# Building a binder against peptide deformylase, one edit at a time

## The target and its site

The target is a peptide deformylase from Alphaproteobacteria, a member of the enzyme family that removes the formyl group from the start of newly made bacterial proteins. The sequence used here may be one domain of it.

Target sequence: MASYASQKYEGILTCDDDEENILRTPTSFLDRKDWGIARLTIEKLRTVRNNVLKGGAGLAAPQIGILLPIFIYTPNRTTEGLIDVINPSFEPLEKQTVDGYEACFSEPFRCTRLTRWKAIKCRYQDLTGQWQDVILKDFAAKVFQHEMDHFQGKLTVDHPSAKTETFAEEQAFKDYMNKVLQDDSKTYEAS

The site centers on a helix running from the target's Trp35 to Lys44, which offers both greasy residues (Ile37, Leu40) and charged ones (Arg39, Glu43, Lys44). Around it lie loops: Glu20 to Thr25 on one side, Arg32 to Asp34 just before the helix, and Gly65 to Leu68, which adds more hydrophobic surface.

The binder is a small helical protein of 93 residues.

Starting binder sequence: EEDEDEDEEDAEEALEAYAIMQRLSNILKRLLKRSKDPPVRKILRKLLRIIKKLMDELAEEIAEAEEEREEDDEEREAYRRLLRNFRPARPPR

Modelled complex:
Amino acid sequence: MASYASQKYEGILTCDDDEENILRTPTSFLDRKDWGIARLTIEKLRTVRNNVLKGGAGLAAPQIGILLPIFIYTPNRTTEGLIDVINPSFEPLEKQTVDGYEACFSEPFRCTRLTRWKAIKCRYQDLTGQWQDVILKDFAAKVFQHEMDHFQGKLTVDHPSAKTETFAEEQAFKDYMNKVLQDDSKTYEAS
Amino acid sequence: EEDEDEDEEDAEEALEAYAIMQRLSNILKRLLKRSKDPPVRKILRKLLRIIKKLMDELAEEIAEAEEEREEDDEEREAYRRLLRNFRPARPPR
């Protein structure tokens, strides 16, 4: 499995080059009068994810310099499974948490181990403005929570209990990420 | 004519302008938080109101342009379907 954070990608803000502190600025709720902006933002997110990153479980608008509460993600790891998410919120479904490894296109050469809720109840709007209510578990729950952090101006390295490995060499990072993400994938897809 | 390419470039520029105005607004909000001088605070608040008004106007223009594009695409698609139905055997070129 290829590493997604092994370089600086064109059009992606990173913790190393975000001079205007966009990644650390919270977003605000998007009013329905601004849905034209939401549509353009999602089109841009999908274009960047598919053509520049050529992969990735999720991508949030702040990572491309747009401070809106919008992200795309794929709970089944496929491009066809990409879902548009606007104005999301969540709460834990149960008290159970899991520790896992995460990487972010905005945090090159970094892999962070941190704790997430294992299952969440989510609420968000789609491009038609309709509210969706979904329960997410395991991998999908992790991705959703990761993207929600961007809306709070928070990166994985910012978590108080985060344990971050930082690499100087690309191949060492890729080898490490392939091992830790493969283990997460096996646990998630056991059923 | 390259109307479709120009529309996409205009939409990209509009989204970029919107993003730039967001950043200016956030900078002004941070300056307002730190400012203690009443005349400076008054000017910063005025600038914030102007930026918010411009952002609202741009968002409205984007929404109108998106509605027009969707209507045009539906008309083009309907026209293509009409042409397909009039030519049961499509030419290879």

In the starting model, binder helix 1 does most of the work. Its Ala11, Leu15 and Tyr18 lie against the target's helix, Glu12 pairs with the target's Lys44, and Gln22 and Arg23 reach the loops. Helix 2 adds Ile62, which rests on the target's Gly36, Ile37 and Leu40, and Asp56, which pairs with the target's Lys33.

Everything below, structures and binding outcomes alike, is computed from models, and nothing has been measured. Each design is compared with the parent, meaning the best design so far.

## Helix 1 along the target's helix

When Ala11Leu + Tyr18Val is introduced into the parent, predicted binding to the target is greatly weakened. In the parent, the binder's Ala11 touches the target's Leu40, and Tyr18 covers the target's Ile37 and Leu68. With both edits, the model no longer settles on a dependable placement, so there are no new contacts to read. Valine is much smaller than tyrosine and has no ring, which may leave that greasy patch poorly covered, but the edits came together and the blame can't be divided. The parent stays.

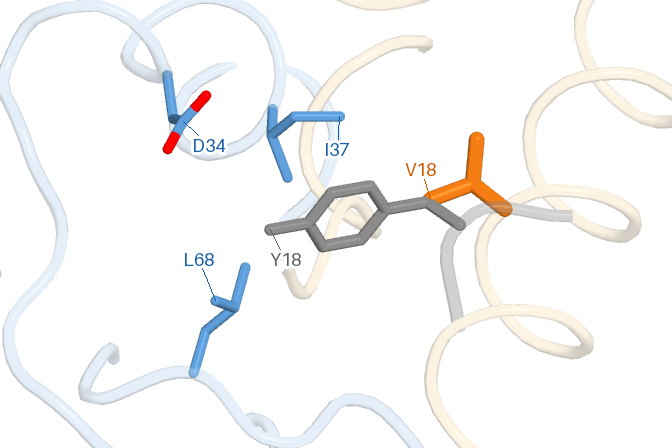
Tyr18Val laid onto the earlier design's pose, with the old side chain in gray, the new one in orange, and the target's Asp34, Ile37 and Leu68 in blue. Here and below, any dashes link polar atoms that lie close in one sampled model; the description keeps to bonds found in a majority of the models.

Predicted binding of this binder to the target, given Tyr18Leu + Ala63Ile, drops sharply. Leucine is larger than valine but still lacks tyrosine's aromatic ring, and again no reliable placement emerges. Ala63, on binder helix 2, only grazes the target's Lys33 in the parent, so the bulkier isoleucine there could also be at fault. The result fits a need for an aromatic residue at 18, without proving it. The parent is unchanged.

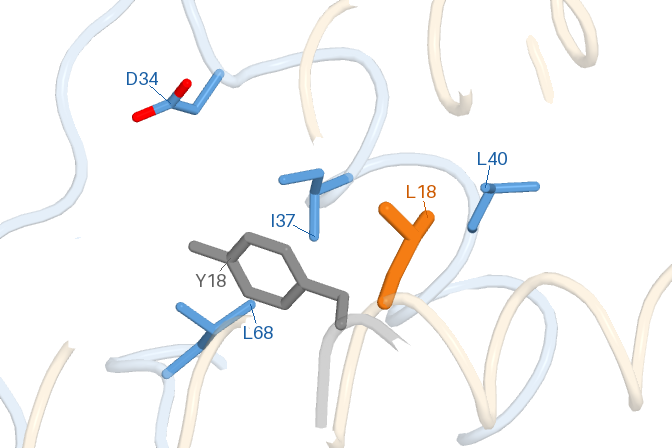
Tyr18Leu on binder helix 1, with the target's Asp34, Ile37, Leu40 and Leu68.

The short version for Gln22Ala + Arg30Leu: likely worse binding. In the parent, the side chain of the binder's Gln22 hydrogen-bonds to the backbone of the target's Leu67 and also rests against that residue. Alanine keeps only a faint touch on the target's Leu67 and Leu68. Arg30 was only near the target's Glu20, and its leucine replacement makes no lasting contact. Nearby Asn26 now leans on Leu67, apparently without making up the difference. Losing a polar side chain that could satisfy the loop's backbone is a plausible reason. The edits are dropped.

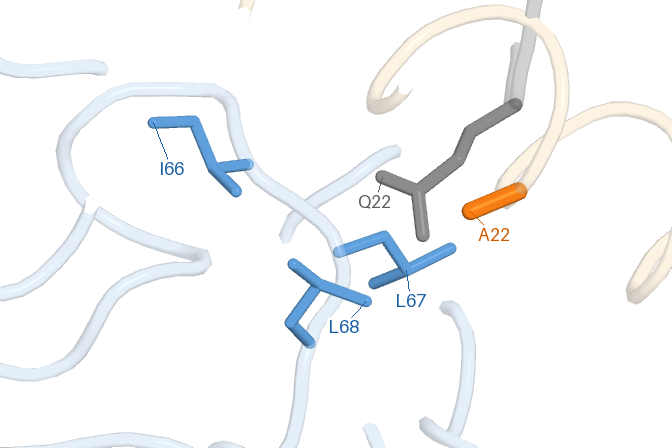
Gln22Ala on binder helix 1, beside the target's Ile66, Leu67 and Leu68.

If Glu12Val + Leu15Ala is engineered into this binder, the target is predicted to find it a looser partner. Glu12 gives up its salt bridge with the target's Lys44, and valine merely brushes Leu40. Leu15 had spanned the target's Leu40, Lys44 and Ile66; alanine reaches only Leu40. Binder Glu8 picks up a salt bridge with the target's Arg39, but it also sits near the target's Glu43, which has the same charge. The likely reason is that a charge pair and a good deal of greasy surface go at once. The parent carries on as before.

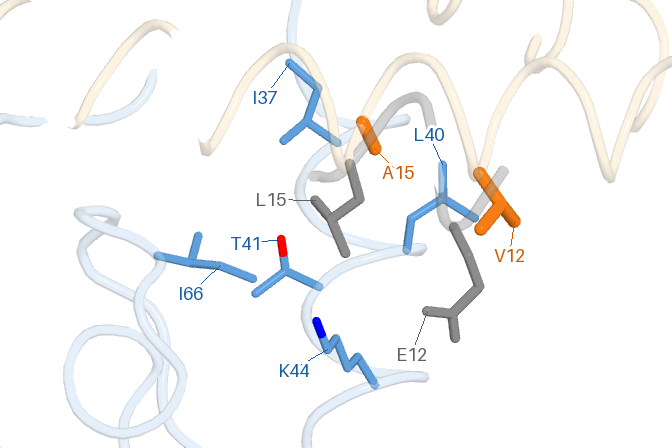
Leu15Ala and Glu12Val on binder helix 1, with the target's Ile37, Leu40, Thr41, Lys44 and Ile66.

## Helix 3 and the Trp35 end of the site

It would seem that Glu70Leu + Tyr79Phe leaves predicted affinity for the target higher. Glu70 sits in the loop after binder helix 2 and had only a marginal touch on the target's Arg39; leucine now lies against that residue. Tyr79, on helix 3, had no lasting contact, while phenylalanine covers the target's Trp35, Gly36 and Arg39. The whole pose shifts, bringing binder Leu82 onto Trp35 and Phe86 onto Arg32. Greater hydrophobic coverage is a reasonable explanation, though the shift and the pairing keep either edit from claiming the credit. Both are carried forward in the new parent.

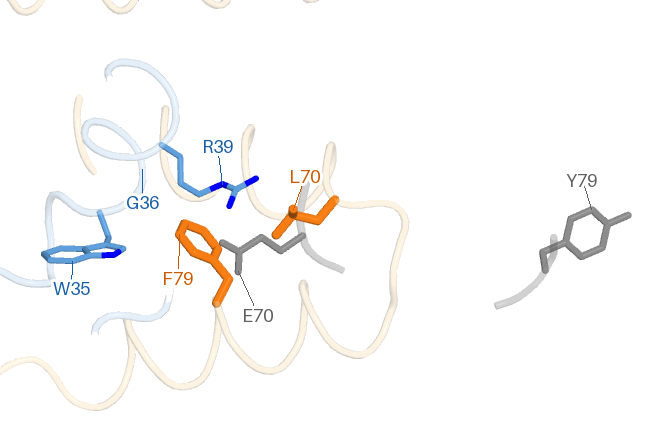
Tyr79Phe and Glu70Leu, the old binder laid onto the new pose, with the target's Trp35, Gly36 and Arg39.

When Ala59Gln + Asn85Trp is introduced into this new parent, predicted binding to the target is weakened. On paper, the contacts look richer. Gln59, on binder helix 2, hydrogen-bonds to the target's Lys33 and Asp34, where alanine only skimmed the surface. Trp85 rests on the target's Asp31, although the hydrogen bond from the backbone of residue 85 to the target's Arg32 is gone. The contacts don't explain the result convincingly, and it is a useful warning that added contacts need not mean better predicted binding. Neither edit is kept.

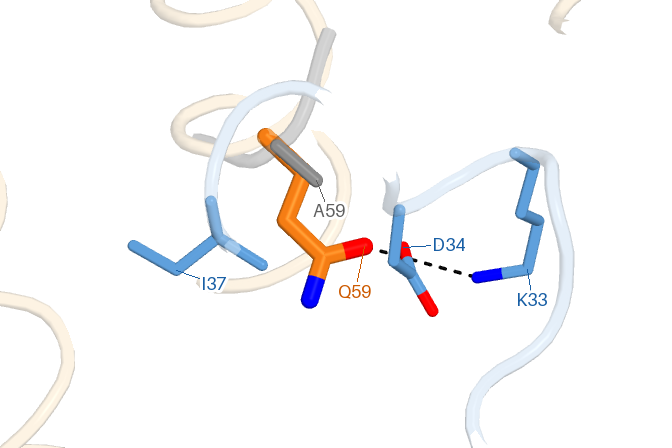
Ala59Gln on binder helix 2, with the target's Lys33, Asp34 and Ile37.

Predicted binding of this binder to the target, given Ala11Phe + Phe79His, drops. Phe11 still meets the target's Leu40, just as alanine did, so the extra bulk brings no new partner. At 79, histidine loses the contact with the target's Trp35, Gly36 and Arg39 altogether. Histidine is more polar than phenylalanine, which may suit this greasy contact less well, but Ala11Phe could also contribute. The parent keeps Ala11 and Phe79.

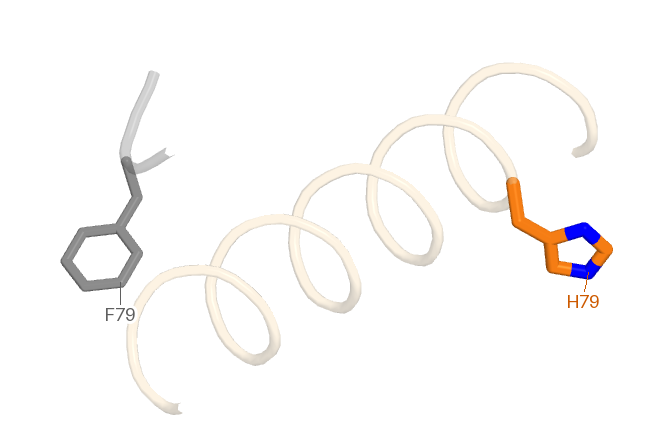
Phe79His on binder helix 3, the old binder laid onto the new pose, with no target residue close enough to be drawn.

The short version for Leu83Met + Phe86Tyr: likely no change. Methionine, another flexible hydrophobic residue, rests on the target's Lys33 just as leucine did. Tyr86 has a weaker hold on the target's Arg32 than phenylalanine had, and the backbone hydrogen bond from Asn85 to Arg32 disappears. Similar side chains at both positions may account for the level result. The parent stands.

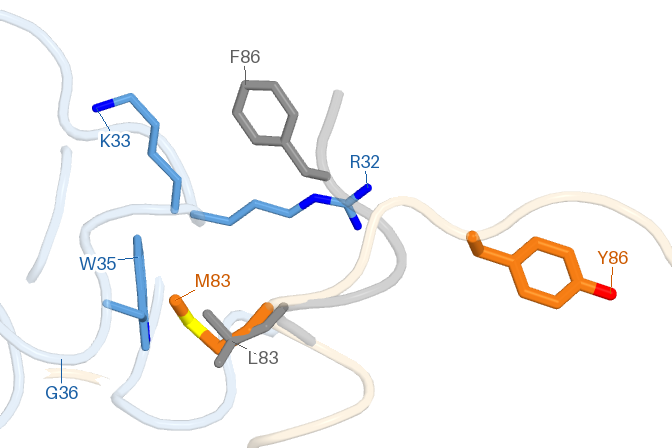
Phe86Tyr and Leu83Met, the old binder laid onto the new pose, with the target's Arg32, Lys33, Trp35 and Gly36.

## Charged partners and the binder's tail

If Ala19Glu + Arg69Leu is engineered into this binder, the target is predicted to find it a much looser partner. Glu19, on helix 1, presses against the target's Gly65, where alanine made only light contact. On helix 2, Arg69 had a salt bridge with the target's Glu43, and leucine makes no lasting contact. Elsewhere, Arg23 comes away from the target's Ile22, Leu70 from Arg39 and Phe79 from Trp35. Replacing a charged partner with a neutral one is a likely part of the cost; how much comes from Glu19 is unclear. The parent remains.

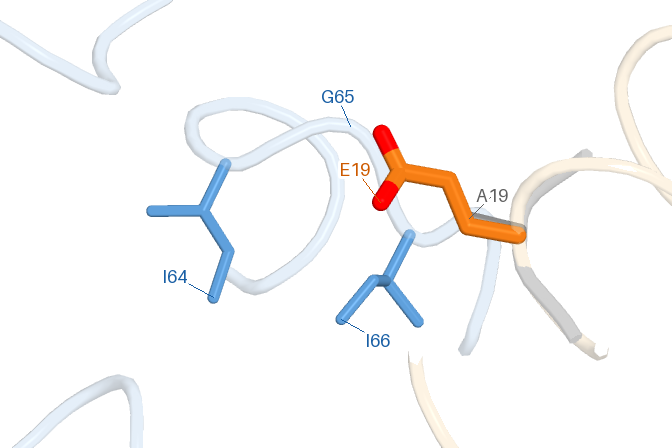
Ala19Glu on binder helix 1, with the target's Ile64, Gly65 and Ile66.

It would seem that Pro88Tyr + Ala89Gly leaves predicted affinity for the target about where it was. Both positions lie in the binder's tail, where Pro88 grazed the target's Asp31 and Ala89 grazed Phe29. After the edits, neither holds a lasting contact. With so little contact to lose, a level outcome is unsurprising. The parent is retained.

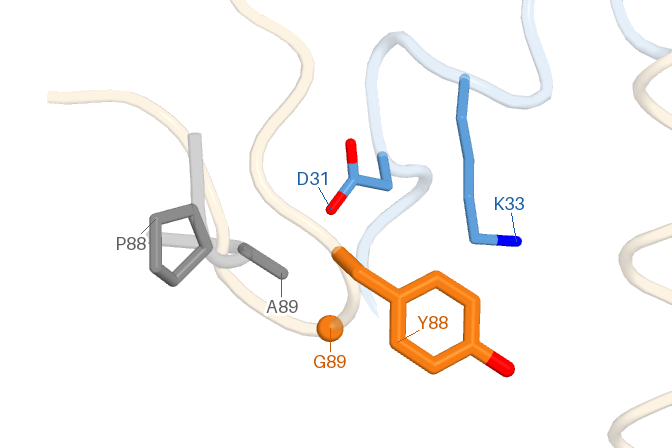
Ala89Gly and Pro88Tyr, the old binder laid onto the new pose, with the target's Asp31 and Lys33.

When Arg69Asn + Leu82Ala is introduced into the parent, predicted binding to the target is weakened. Asparagine is polar but uncharged, and the salt bridge with the target's Glu43 is lost again. Leu82, on helix 3, had covered the target's Arg32 and Trp35; the smaller alanine instead meets Thr128. Some contacts form nearby, including Phe86 on the target's Phe29. The loss of charge at 69 and of greasy bulk at 82 both fit the drop, and nothing here separates them. The parent keeps Arg69 and Leu82.

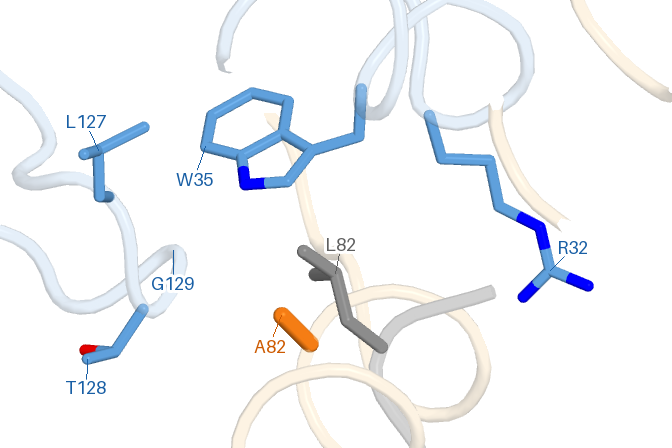
Leu82Ala on binder helix 3, with the target's Arg32, Trp35, Leu127, Thr128 and Gly129.

Predicted binding of this binder to the target, given Leu70Asp + Pro92Asp, drops. Leu70 had rested on the target's Arg39, but aspartate finds no stable contact there, despite carrying the opposite charge. Pro92, in the tail, had only a slight touch on the target's Arg123, and that goes too. Phe79 also leaves Trp35. The lost hydrophobic contact at 70 is the likelier reason, since Pro92 had little to give up. Both edits are set aside.

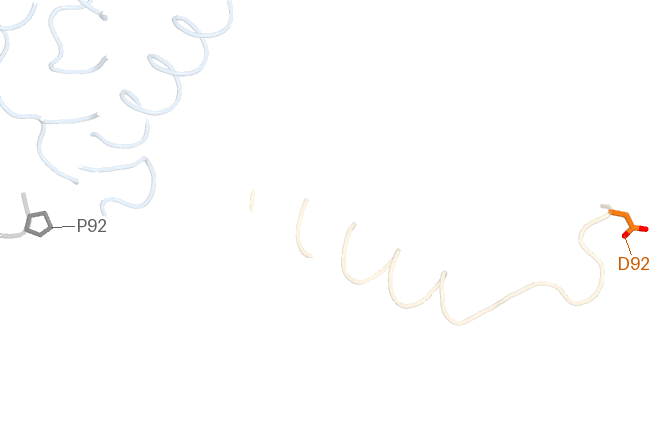
Pro92Asp in the binder's tail, the old binder laid onto the new pose, with no target residue close enough to be drawn.

## Where helix 2 meets the start of the target's helix

The short version for Asn26Val + Ala63Asn: likely better binding. Val26, on helix 1, lightly touches the target's Glu20, Ile22, Thr25 and Leu67, a slightly wider reach than asparagine had. On helix 2, Ala63 had only skimmed Gly36; the side chain of Asn63 hydrogen-bonds to the backbone of the target's Lys33 and Gly36. The backbone hydrogen bond from Asn85 to Arg32 is lost, evidently at no net cost. The new polar contacts at 63 are a plausible reason for the gain, though Val26 may share in it. Both edits join the parent.

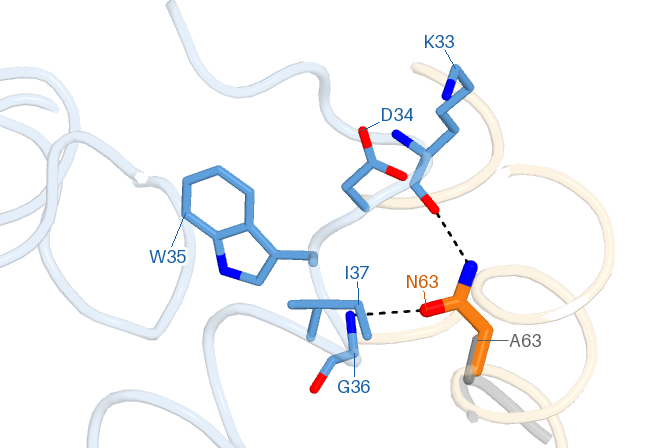
Ala63Asn on binder helix 2, with the target's Lys33, Asp34, Trp35, Gly36 and Ile37.

If Glu66Val + Ala89Leu is engineered into this binder, the target is predicted to find it an essentially unchanged partner. Glu66, on helix 2, lies against the target's Gly36 and Leu40, pairs with Arg39, and sits uncomfortably near the like-charged Glu43. Valine keeps the greasy contact and gives up both charge effects, which may roughly cancel. Residue 89 makes no lasting contact either way. The parent is not replaced.

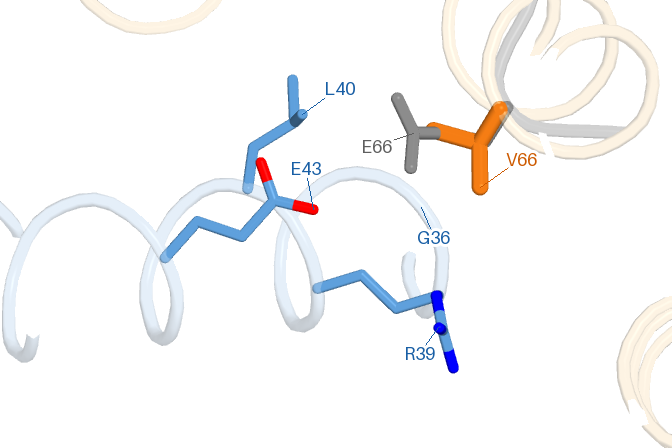
Glu66Val on binder helix 2, with the target's Gly36, Arg39, Leu40 and Glu43.

It would seem that Arg84Lys + Phe86Met leaves predicted affinity for the target about level. In this parent, neither Arg84 nor Phe86 holds a lasting contact with the target, and neither replacement gains one. Lysine keeps arginine's positive charge and methionine stays hydrophobic, so little changes at the interface. The parent stands, and it is the overall best.

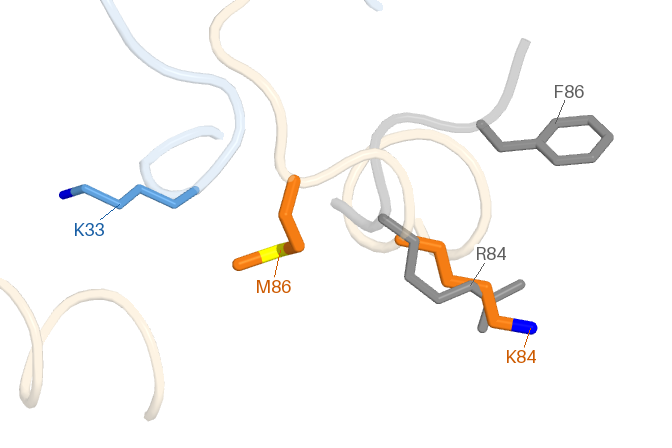
Phe86Met and Arg84Lys, the old binder laid onto the new pose, with the target's Lys33.

## What this target wants from a binder

The best design carries Asn26Val, Ala63Asn, Glu70Leu and Tyr79Phe, and is predicted to bind far better than the starting binder.

Final binder sequence: EEDEDEDEEDAEEALEAYAIMQRLSVILKRLLKRSKDPPVRKILRKLLRIIKKLMDELAEEINEAEEERLEDDEEREAFRRLLRNFRPARPPR

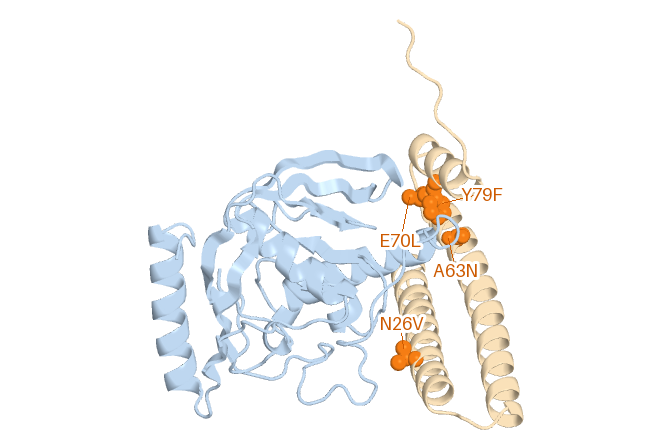
The whole final complex, with the target in pale blue, the binder in pale orange, and the side chains that differ from the start as orange spheres.

The predictions favor a hydrophobic core laid along the target's helix. On binder helix 1, that means a leucine at 15 and a tyrosine at 18, where both valine and leucine came with severe losses. Ile62 on helix 2 belongs to the same core, though it was never varied. At the Trp35 end, the predictions favor phenylalanine at 79 and leucine at 82 and 70. Histidine at 79, alanine at 82 and aspartate at 70 each accompanied weaker predicted binding, always alongside another edit.

Around that core, they favor polar side chains matched to particular partners: glutamine at 22 for the backbone of the target's Leu67, asparagine at 63 for the backbone of Lys33 and Gly36, glutamate at 12 for Lys44, and arginine at 69 for Glu43. Both neutral replacements at 69 came with losses. Not every charge matters equally, since valine at 66 leaves the prediction level.

What to avoid, then, is shrinking the greasy residues that cover the target's helix, removing charges that have a clear partner, or adding bulk merely to gain contacts. Glutamate at 19 and glutamine at 59 both appeared in weaker designs, though never alone. Positions 83, 84, 86, 88 and 89 look tolerant of the changes tried, so they offer freedom more than affinity. Because every design combined edits, these remain predicted preferences, and single changes would be the clearest way to test them.